# Nanobody mutations against a DUF7674 domain-containing protein

The target was a DUF7674 domain-containing protein from Bacteroidota.

Target sequence: MNTHQAAADITATLPELTHEVSRSINLQNPFALIRILTRYTQKMVQQHNTAMAEKCMTLIGRIYTKGDLMIKHAVEDVFVFSMDRITISCTLSERNHLVKNIPAPLYRVYLKQVYKSGM

Starting nanobody, numbered sequentially: QVQLQESGGGLVQAGGSLRLSCAAAGRVSSLASMGWFRQAPGKEREFVGTMFLGSGRTYYADSVKGRFIISRDNAKNTVYLQMNSLKPEDTAVYYCAADSSPPMDPEEYKYWGQGTQVTVSS

Co-folded model of the target and the binder:
Amino acid sequence: MNTHQAAADITATLPELTHEVSRSINLQNPFALIRILTRYTQKMVQQHNTAMAEKCMTLIGRIYTKGDLMIKHAVEDVFVFSMDRITISCTLSERNHLVKNIPAPLYRVYLKQVYKSGM
Amino acid sequence: QVQLQESGGGLVQAGGSLRLSCAAAGRVSSLASMGWFRQAPGKEREFVGTMFLGSGRTYYADSVKGRFIISRDNAKNTVYLQMNSLKPEDTAVYYCAADSSPPMDPEEYKYWGQGTQVTVSS
């Protein structure tokens, strides 16, 4: 899955993002593409739209699993790095519900970033 | 809420080396990346390279790959740009930039330093 294919999966799953995702800069830059999904996920969590937030978590997990090296790096460095900020407004129940949808390899990346000595 | 300050610019002969520093102050814990852009007179600001602070991964523009190295000192909240094998076409104002979720596009970066001049003489 390259950046164009990841963009197609995003628009098929979240058609409300089609206009923003379709801009040429976002189709050429996997970090820009994942930033769109990261911001949308944060918005849904802040609004307590749990159904949509879960859909976003499932989508990012699929993109990580199927993505090429650059897509995987973008998910790790943009989405996973932002995960504490994304979930800061969650109750414990909401957080547990969202985290259950994270693939094990991606969750290991999150744990590695959390357990680093501030680096 | 984040202040960036570049230092280390100057005049250097072609083939020489220079190290730039970018110190970050303020709410630095929210930053996902710190990186470098440059602007030559009459040209658009261009991406040089960035470091993602979670992973330590670095990415470089093709024009500088293999010659420039980004490193950090987390204790000082400082990112460095080691510039080797400098060429006259590297002459520019170099800007430090930071963002919470960076897309490598200068239009998307939230925080910028004031710039430091690098001049490479032939």
């Amino acid at each position: 899955m390259n950046t164009h294919q990841a963009a197609a999966d995003i628009t098929a799953t979240l058609p409300e993002l089609t206009h923003e995702v379709s801009r040429s800069i976002n189709l050429q830059n996997p970090f820009a593409l994942i930033r769109i999904l990261t911001r949308y996920t944060q918005k849904m969590v802040q609004q307590h739209n749990t159904a949509m937030a879960e859909k976003c978590m499932t989508l990012i997990g699929r993109i990580y699993t199927k993505g090429d090296l650059m897509i995987k790096h973008a998910v790790e460095d943009v989405f996973v790095f932002s995960m504490d900020r994304i979930t800061i407004s969650c109750t414990l129940s909401e957080r547990n519900h969202l985290v259950k949808n994270i693939p094990a390899p991606l969750y290991r990346v999150y744990l590695k970033q959390v357990y680093k000595s501030g680096m | 809420q984040v202040q960036l300050q570049e230092s280390g610019g100057g005049l250097v002969q072609a083939g020489g080396s220079l190290r730039l520093s970018c110190a970050a102050a303020g709410r630095v814990s929210s930053l996902a990346s710190m990186g470098w852009f440059r602007q030559a007179p009459g040209k658009e600001r261009e991406f040089v390279g960035t470091m993602f602070l979670g992973s330590g991964r670095t990415y470089y523009a093709d024009s500088v790959k293999g010659r420039f190295i980004i490193s950090r000192d987390n204790a000082k909240n400082t990112v460095y740009l080691q510039m080797n094998s400098l060429k006259p076409e590297d002459t520019a104002v170099y800007y430090c930039a930071a963002d919470s979720s960076p897309p490598m596009d200068p239009e998307e970066y939230k925080y910028w330093g004031q710039g430091t001049q690098v001049t490479v003489s032939s």

All structures here were modeled, and their effects on binding are estimates that no experiment has tested.

## CDR2 and the CDR3 tip

Step 1 changed F to N at position 52, G to V at 54 and R to Y at 57. Predicted affinity stood far below that of the template, the best design so far. No reliable pose emerged. Binder F52 had rested against target F31 and D77, while R57 paired with target E76 and D77, so losing aromatic bulk and a complementary charge may have hurt.

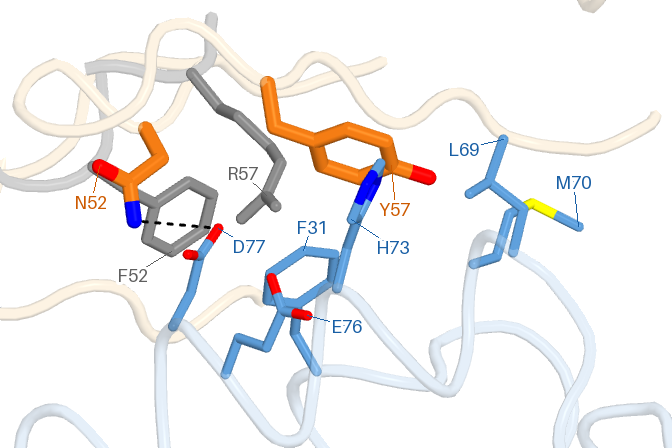
R57Y and F52N near target F31, H73, E76 and D77, with old side chains gray, new ones orange and target residues blue. Each close-up shows one of several predicted models, with close polar atoms joined by dashes; a bond that most other predictions lack is treated as absent in the text.

Step 2 tried Y to M at position 59, S to N at 101 and P to R at 103. This variant was predicted to bind far worse, and its placement was uncertain. Binder Y59 had covered target F31 and M70 and hydrogen-bonded to H73. Methionine lacks that ring and hydroxyl, and the new arginine replaced a proline lying against target R35, possibly causing repulsion.

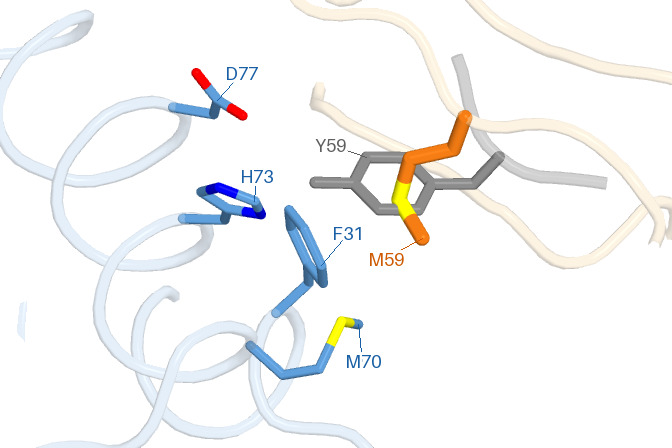
Y59M beside target F31, M70, H73 and D77.

Step 3 made two CDR3 mutations, P to V at position 103 and M to V at 104. The binder was expected to hold the target more tightly, and it became the template. V104 reached target A32 as well as F31, while V103 kept only R35. The pose shifted, sacrificing hydrogen bonds to target H73 but bringing binder P102 onto F81 and binder E108 to R39. The compact valines may have let the loop settle better.

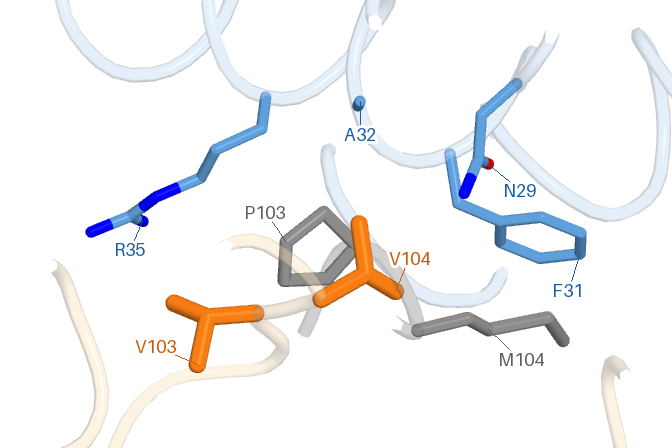
M104V and P103V near target F31, A32 and R35.

Step 4 changed G to M at position 54 and S to Q at 101. Predicted affinity improved, and both were kept. Glycine had only grazed the target, whereas M54 lay against F81, K116 and S117, with a backbone hydrogen bond to K116. Q101 traded serine's hydrogen bond to target R85 for packing against it. Filling space beside F81 plausibly helped, though neither mutation was tested alone.

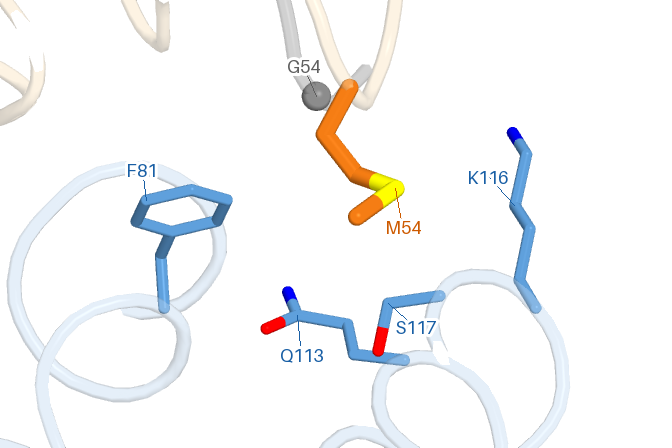
G54M among target F81, Q113, K116 and S117.

## Around the target's arginines

Step 5 combined S to D at position 100, Q to E at 101 and D to E at 105. Computed affinity fell below the template's. Yet D100 gained a backbone hydrogen bond to target R85, and E101 and E105 formed salt bridges with target R35 and R23, respectively. These contacts did not explain the decline.

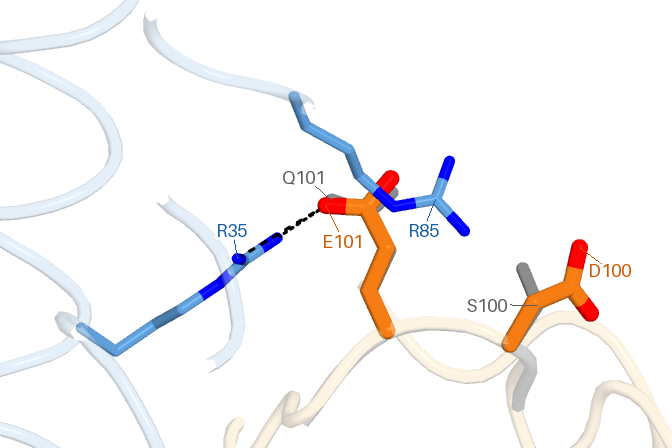
Q101E and S100D beside target R35 and R85.

Step 6 tried S to I at position 55, Q to E at 101 and D to E at 105. The prediction was weaker binding. I55 exchanged a hydrogen bond to target D77 for packing on E76 and D77, E101 paired with target R85, and E105 reached target I25 and N29. The pose moved, and binder F52 lost target V78, leaving no obvious single culprit.

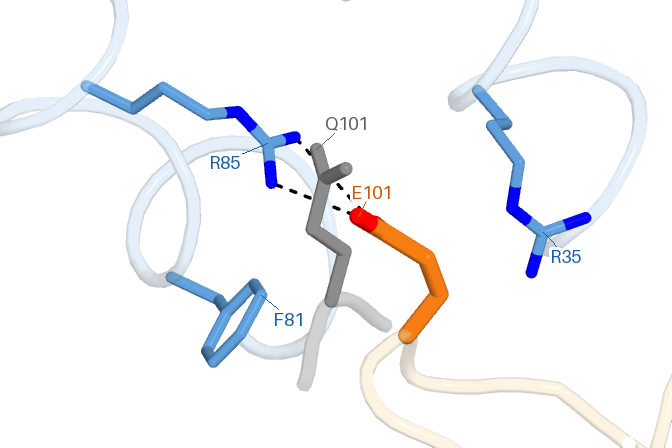
Q101E near target R35, F81 and R85.

Step 7 made only Q to E at position 101 and D to E at 105. This binder was also expected to grip less tightly than the template. E101 bridged target R35 and R85, while position 105 stayed at the margin. Exposed salt bridges must repay the cost of shedding water, and these perhaps did not in this setting.

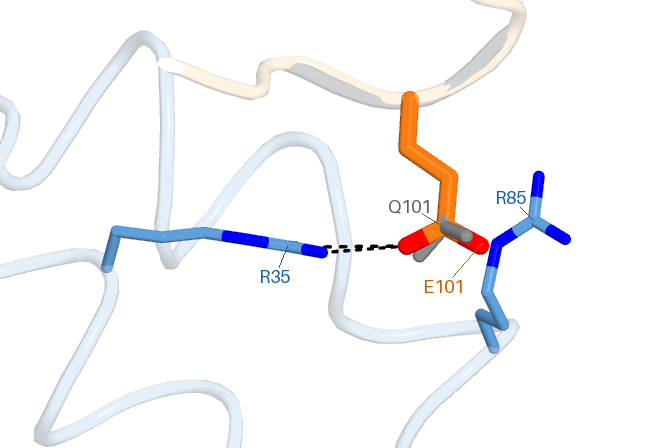
Q101E with target R35 and R85.

Step 8 changed A to P at position 32, in CDR1, and S to T at 100. Modeled affinity dropped. Proline leaned on target F81 as alanine had, and T100 only brushed target R85. Both restrict the backbone more, which may have cost something without adding contact.

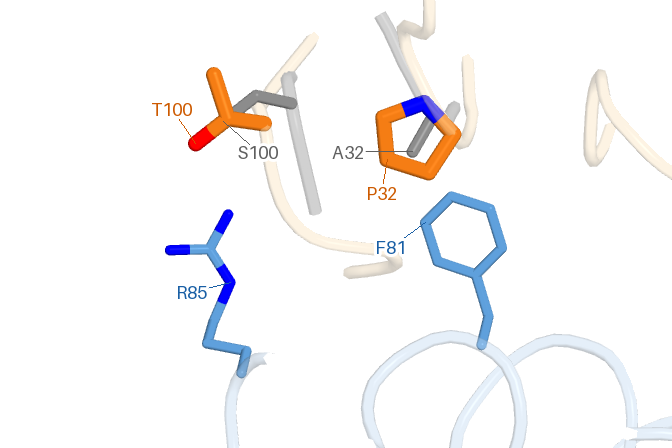
A32P and S100T near target F81 and R85.

Step 9 brought S to I at position 55, D to E at 105 and E to L at 108. Predicted affinity rose above the template's, and all three carried forward. I55 gave up the hydrogen bond to target D77 and lay against E76. L108 lost glutamate's salt bridges to target R35 and R39, but E105 took over R35 and hydrogen-bonded to N29. In the shifted pose, binder M54 moved from target K116 to V80 and Q113, and Y59 bonded to D77.

Step 6 had shared the mutations at 55 and 105, so the difference lay in keeping Q101, introducing L108, or both.

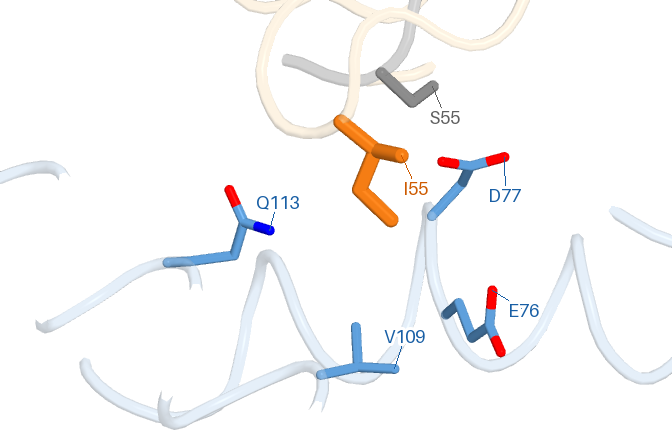
S55I near target E76, D77, V109 and Q113.

Step 10 changed D to A at position 99, S to D at 100 and Q to E at 101. The model favored this variant for binding, making it the template. Position 99 had no lasting contact either way, and 100 still skimmed target F81. E101, however, paired with target R85, where glutamine had only grazed F81. Unlike in steps 5 to 7, the acids at binder positions 99 and 108 were gone, which may have left room for another negative charge.

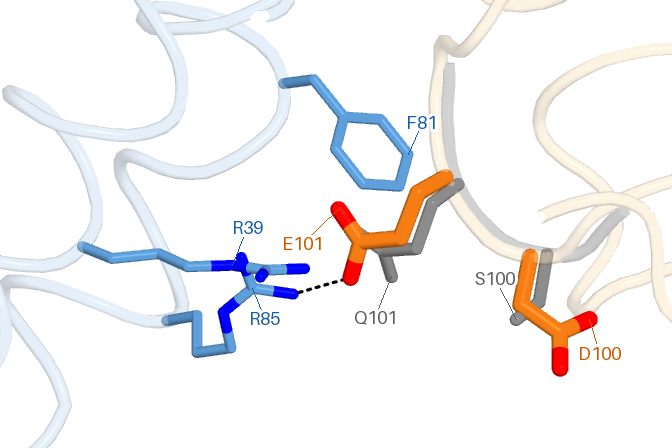
Q101E and S100D near target R39, F81 and R85.

## The hydrophobic patch and its rim

Step 11 tried A to M at position 32, D to G at 100 and L to I at 108. The binder was expected to hold far less tightly, and no dependable pose was found. Of the replaced residues, only A32 had sat firmly on the target, at F81, so methionine may have been too large there.

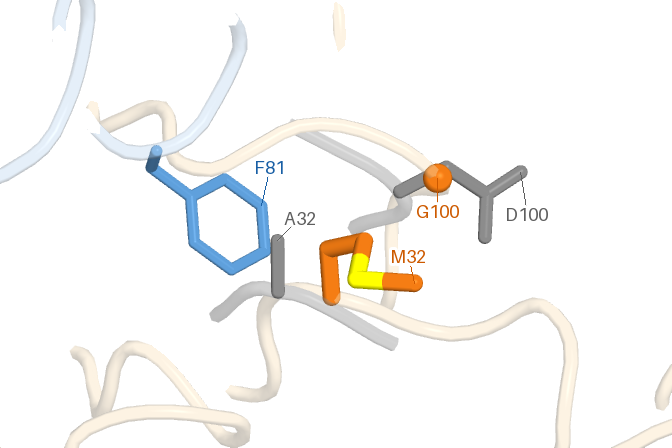
A32M and D100G beside target F81.

Step 12 changed M to F at position 54, Y to W at 59 and P to L at 102. Predicted affinity was badly compromised, with no convincing placement. All three original residues had been engaged, including P102 against target D77, V78 and F81. Enlarging them together may have overfilled the interface.

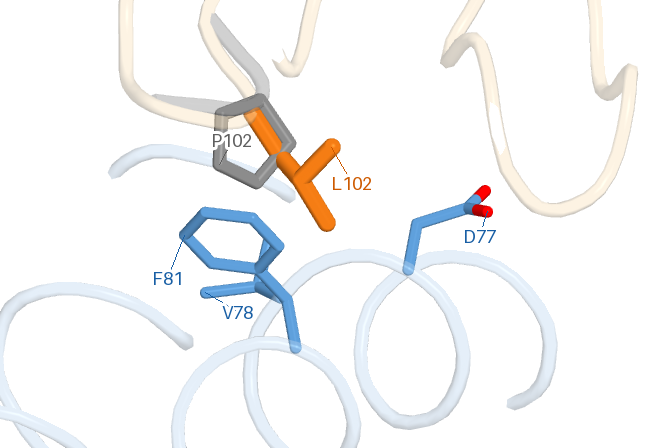
P102L, laid onto the template's pose, beside target D77, V78 and F81.

Step 13 paired P to V at position 102 with L to R at 108. Computed affinity landed far below the template's. V102 retained proline's packing partners, but R108 put a positive charge near target R35 and R39, where leucine had hardly made contact. Binder E101 also lost target R85. Repulsion was a plausible cause, although losing proline's rigidity could have contributed.

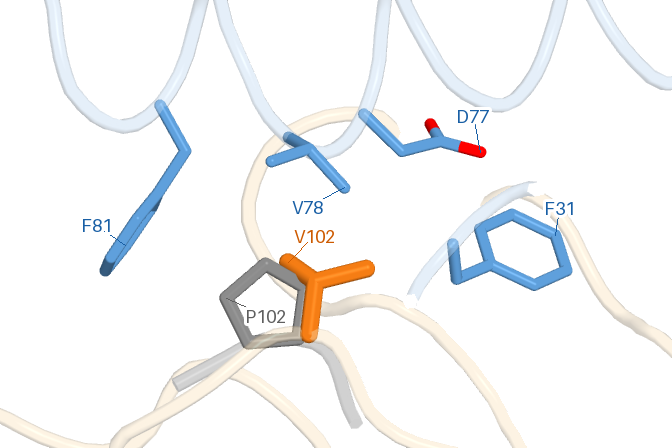
P102V near target F31, D77, V78 and F81.

Step 14 made M to I at position 54 and D to E at 100. This one was predicted to bind worse. The shorter, branched I54 kept target Q113 but lost V80 and F81, suggesting that methionine's reach mattered. E100 remained peripheral, and binder E101 switched from target R85 to R39.

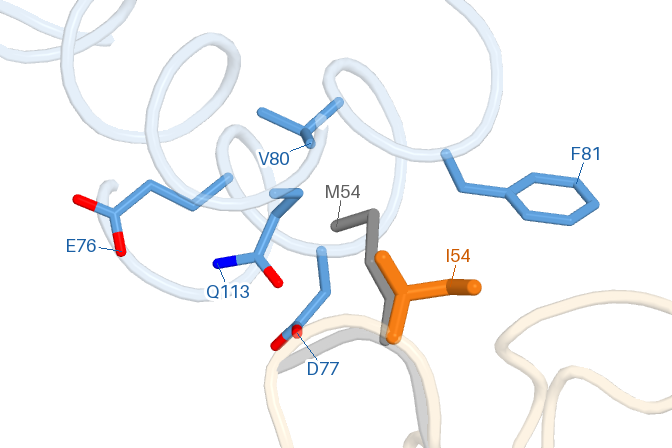
M54I near target V80, F81 and Q113.

Step 15 changed F to Y at position 52 and L to W at 108. Binding was expected to be much weaker, and the model could not settle on a pose. F52 had fitted against target F31 and D77, perhaps leaving no room for a hydroxyl. Position 108 had been marginal, but tryptophan's bulk could not be ruled out.

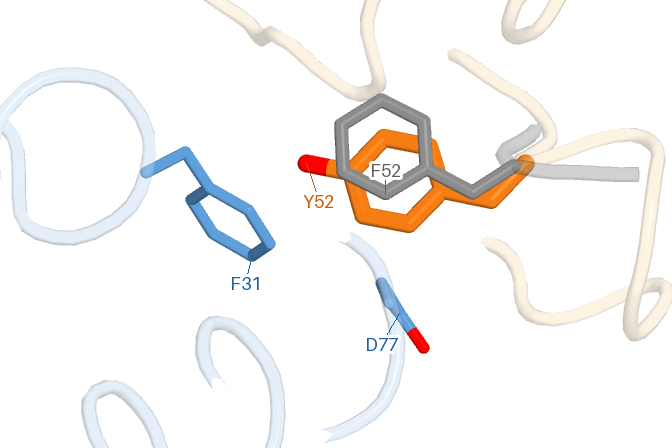
F52Y beside target F31 and D77.

Step 16 tried Y to F at position 59 and L to G at 108. Predicted affinity fell sharply. F59 still covered target F31 and M70 but could not hydrogen-bond to D77, G108 made no lasting contact, and binder E101 again left target R85 for R39. The missing hydroxyl or a looser CDR3 could have been responsible.

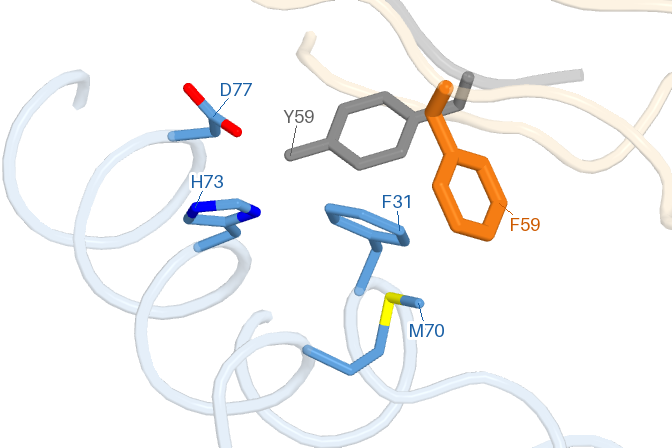
Y59F near target F31, M70, H73 and D77.

Step 17 combined I to K at position 55, D to L at 100 and P to Q at 102. Modeled affinity stood far below the template's. K55 turned packing into a salt bridge with target E76, L100 drifted out of contact, and Q102 bonded to the backbone of target D77 but lost V78. Binder M54 also lost target V80, and V104 lost F31. The new polar contacts apparently could not replace that nonpolar packing.

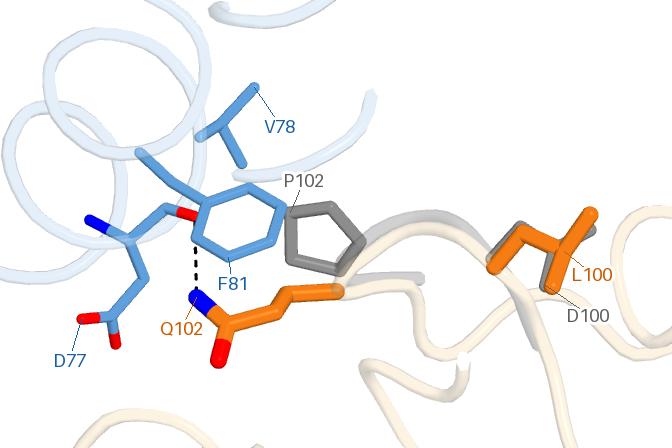
P102Q and D100L near target D77, V78 and F81.

## What this target wants

The best design came from step 10, carrying the mutations of steps 3, 4, 9 and 10. It had a confidently modeled interface and was predicted to bind far better than the starting nanobody.

Best design: QVQLQESGGGLVQAGGSLRLSCAAAGRVSSLASMGWFRQAPGKEREFVGTMFLMIGRTYYADSVKGRFIISRDNAKNTVYLQMNSLKPEDTAVYYCAAADEPVVEPELYKYWGQGTQVTVSS

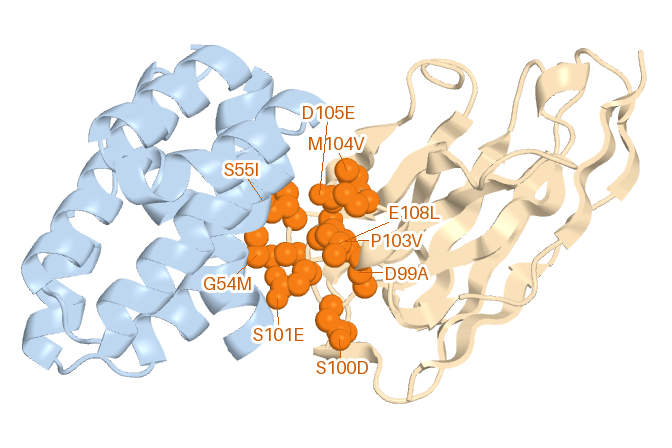
The whole final complex, with the target pale blue, the binder pale orange and side chains differing from the start as orange spheres.

The predictions favored close nonpolar packing on two target phenylalanines. Target F31 was covered by the binder's aromatic F52 and Y59 and compact V104. Target F81 was met by a small A32, a long, flexible M54 and a rigid P102, the latter two also reaching V80 and V78, respectively.

Around that core, the models preferred binder R57 and I55 against target E76 and D77, with the Y59 hydroxyl bonding to D77. They also favored glutamates at binder positions 101 and 105, facing target R85 and R35, in a loop with neutral residues at 99 and 108.

The predictions argued against bulkier residues in the core, replacing F52, Y59 or P102, putting positive charge near target R35 and R39, and adding acids merely to collect salt bridges. Since every step combined mutations, these preferences are firmer for the combinations than for any single residue.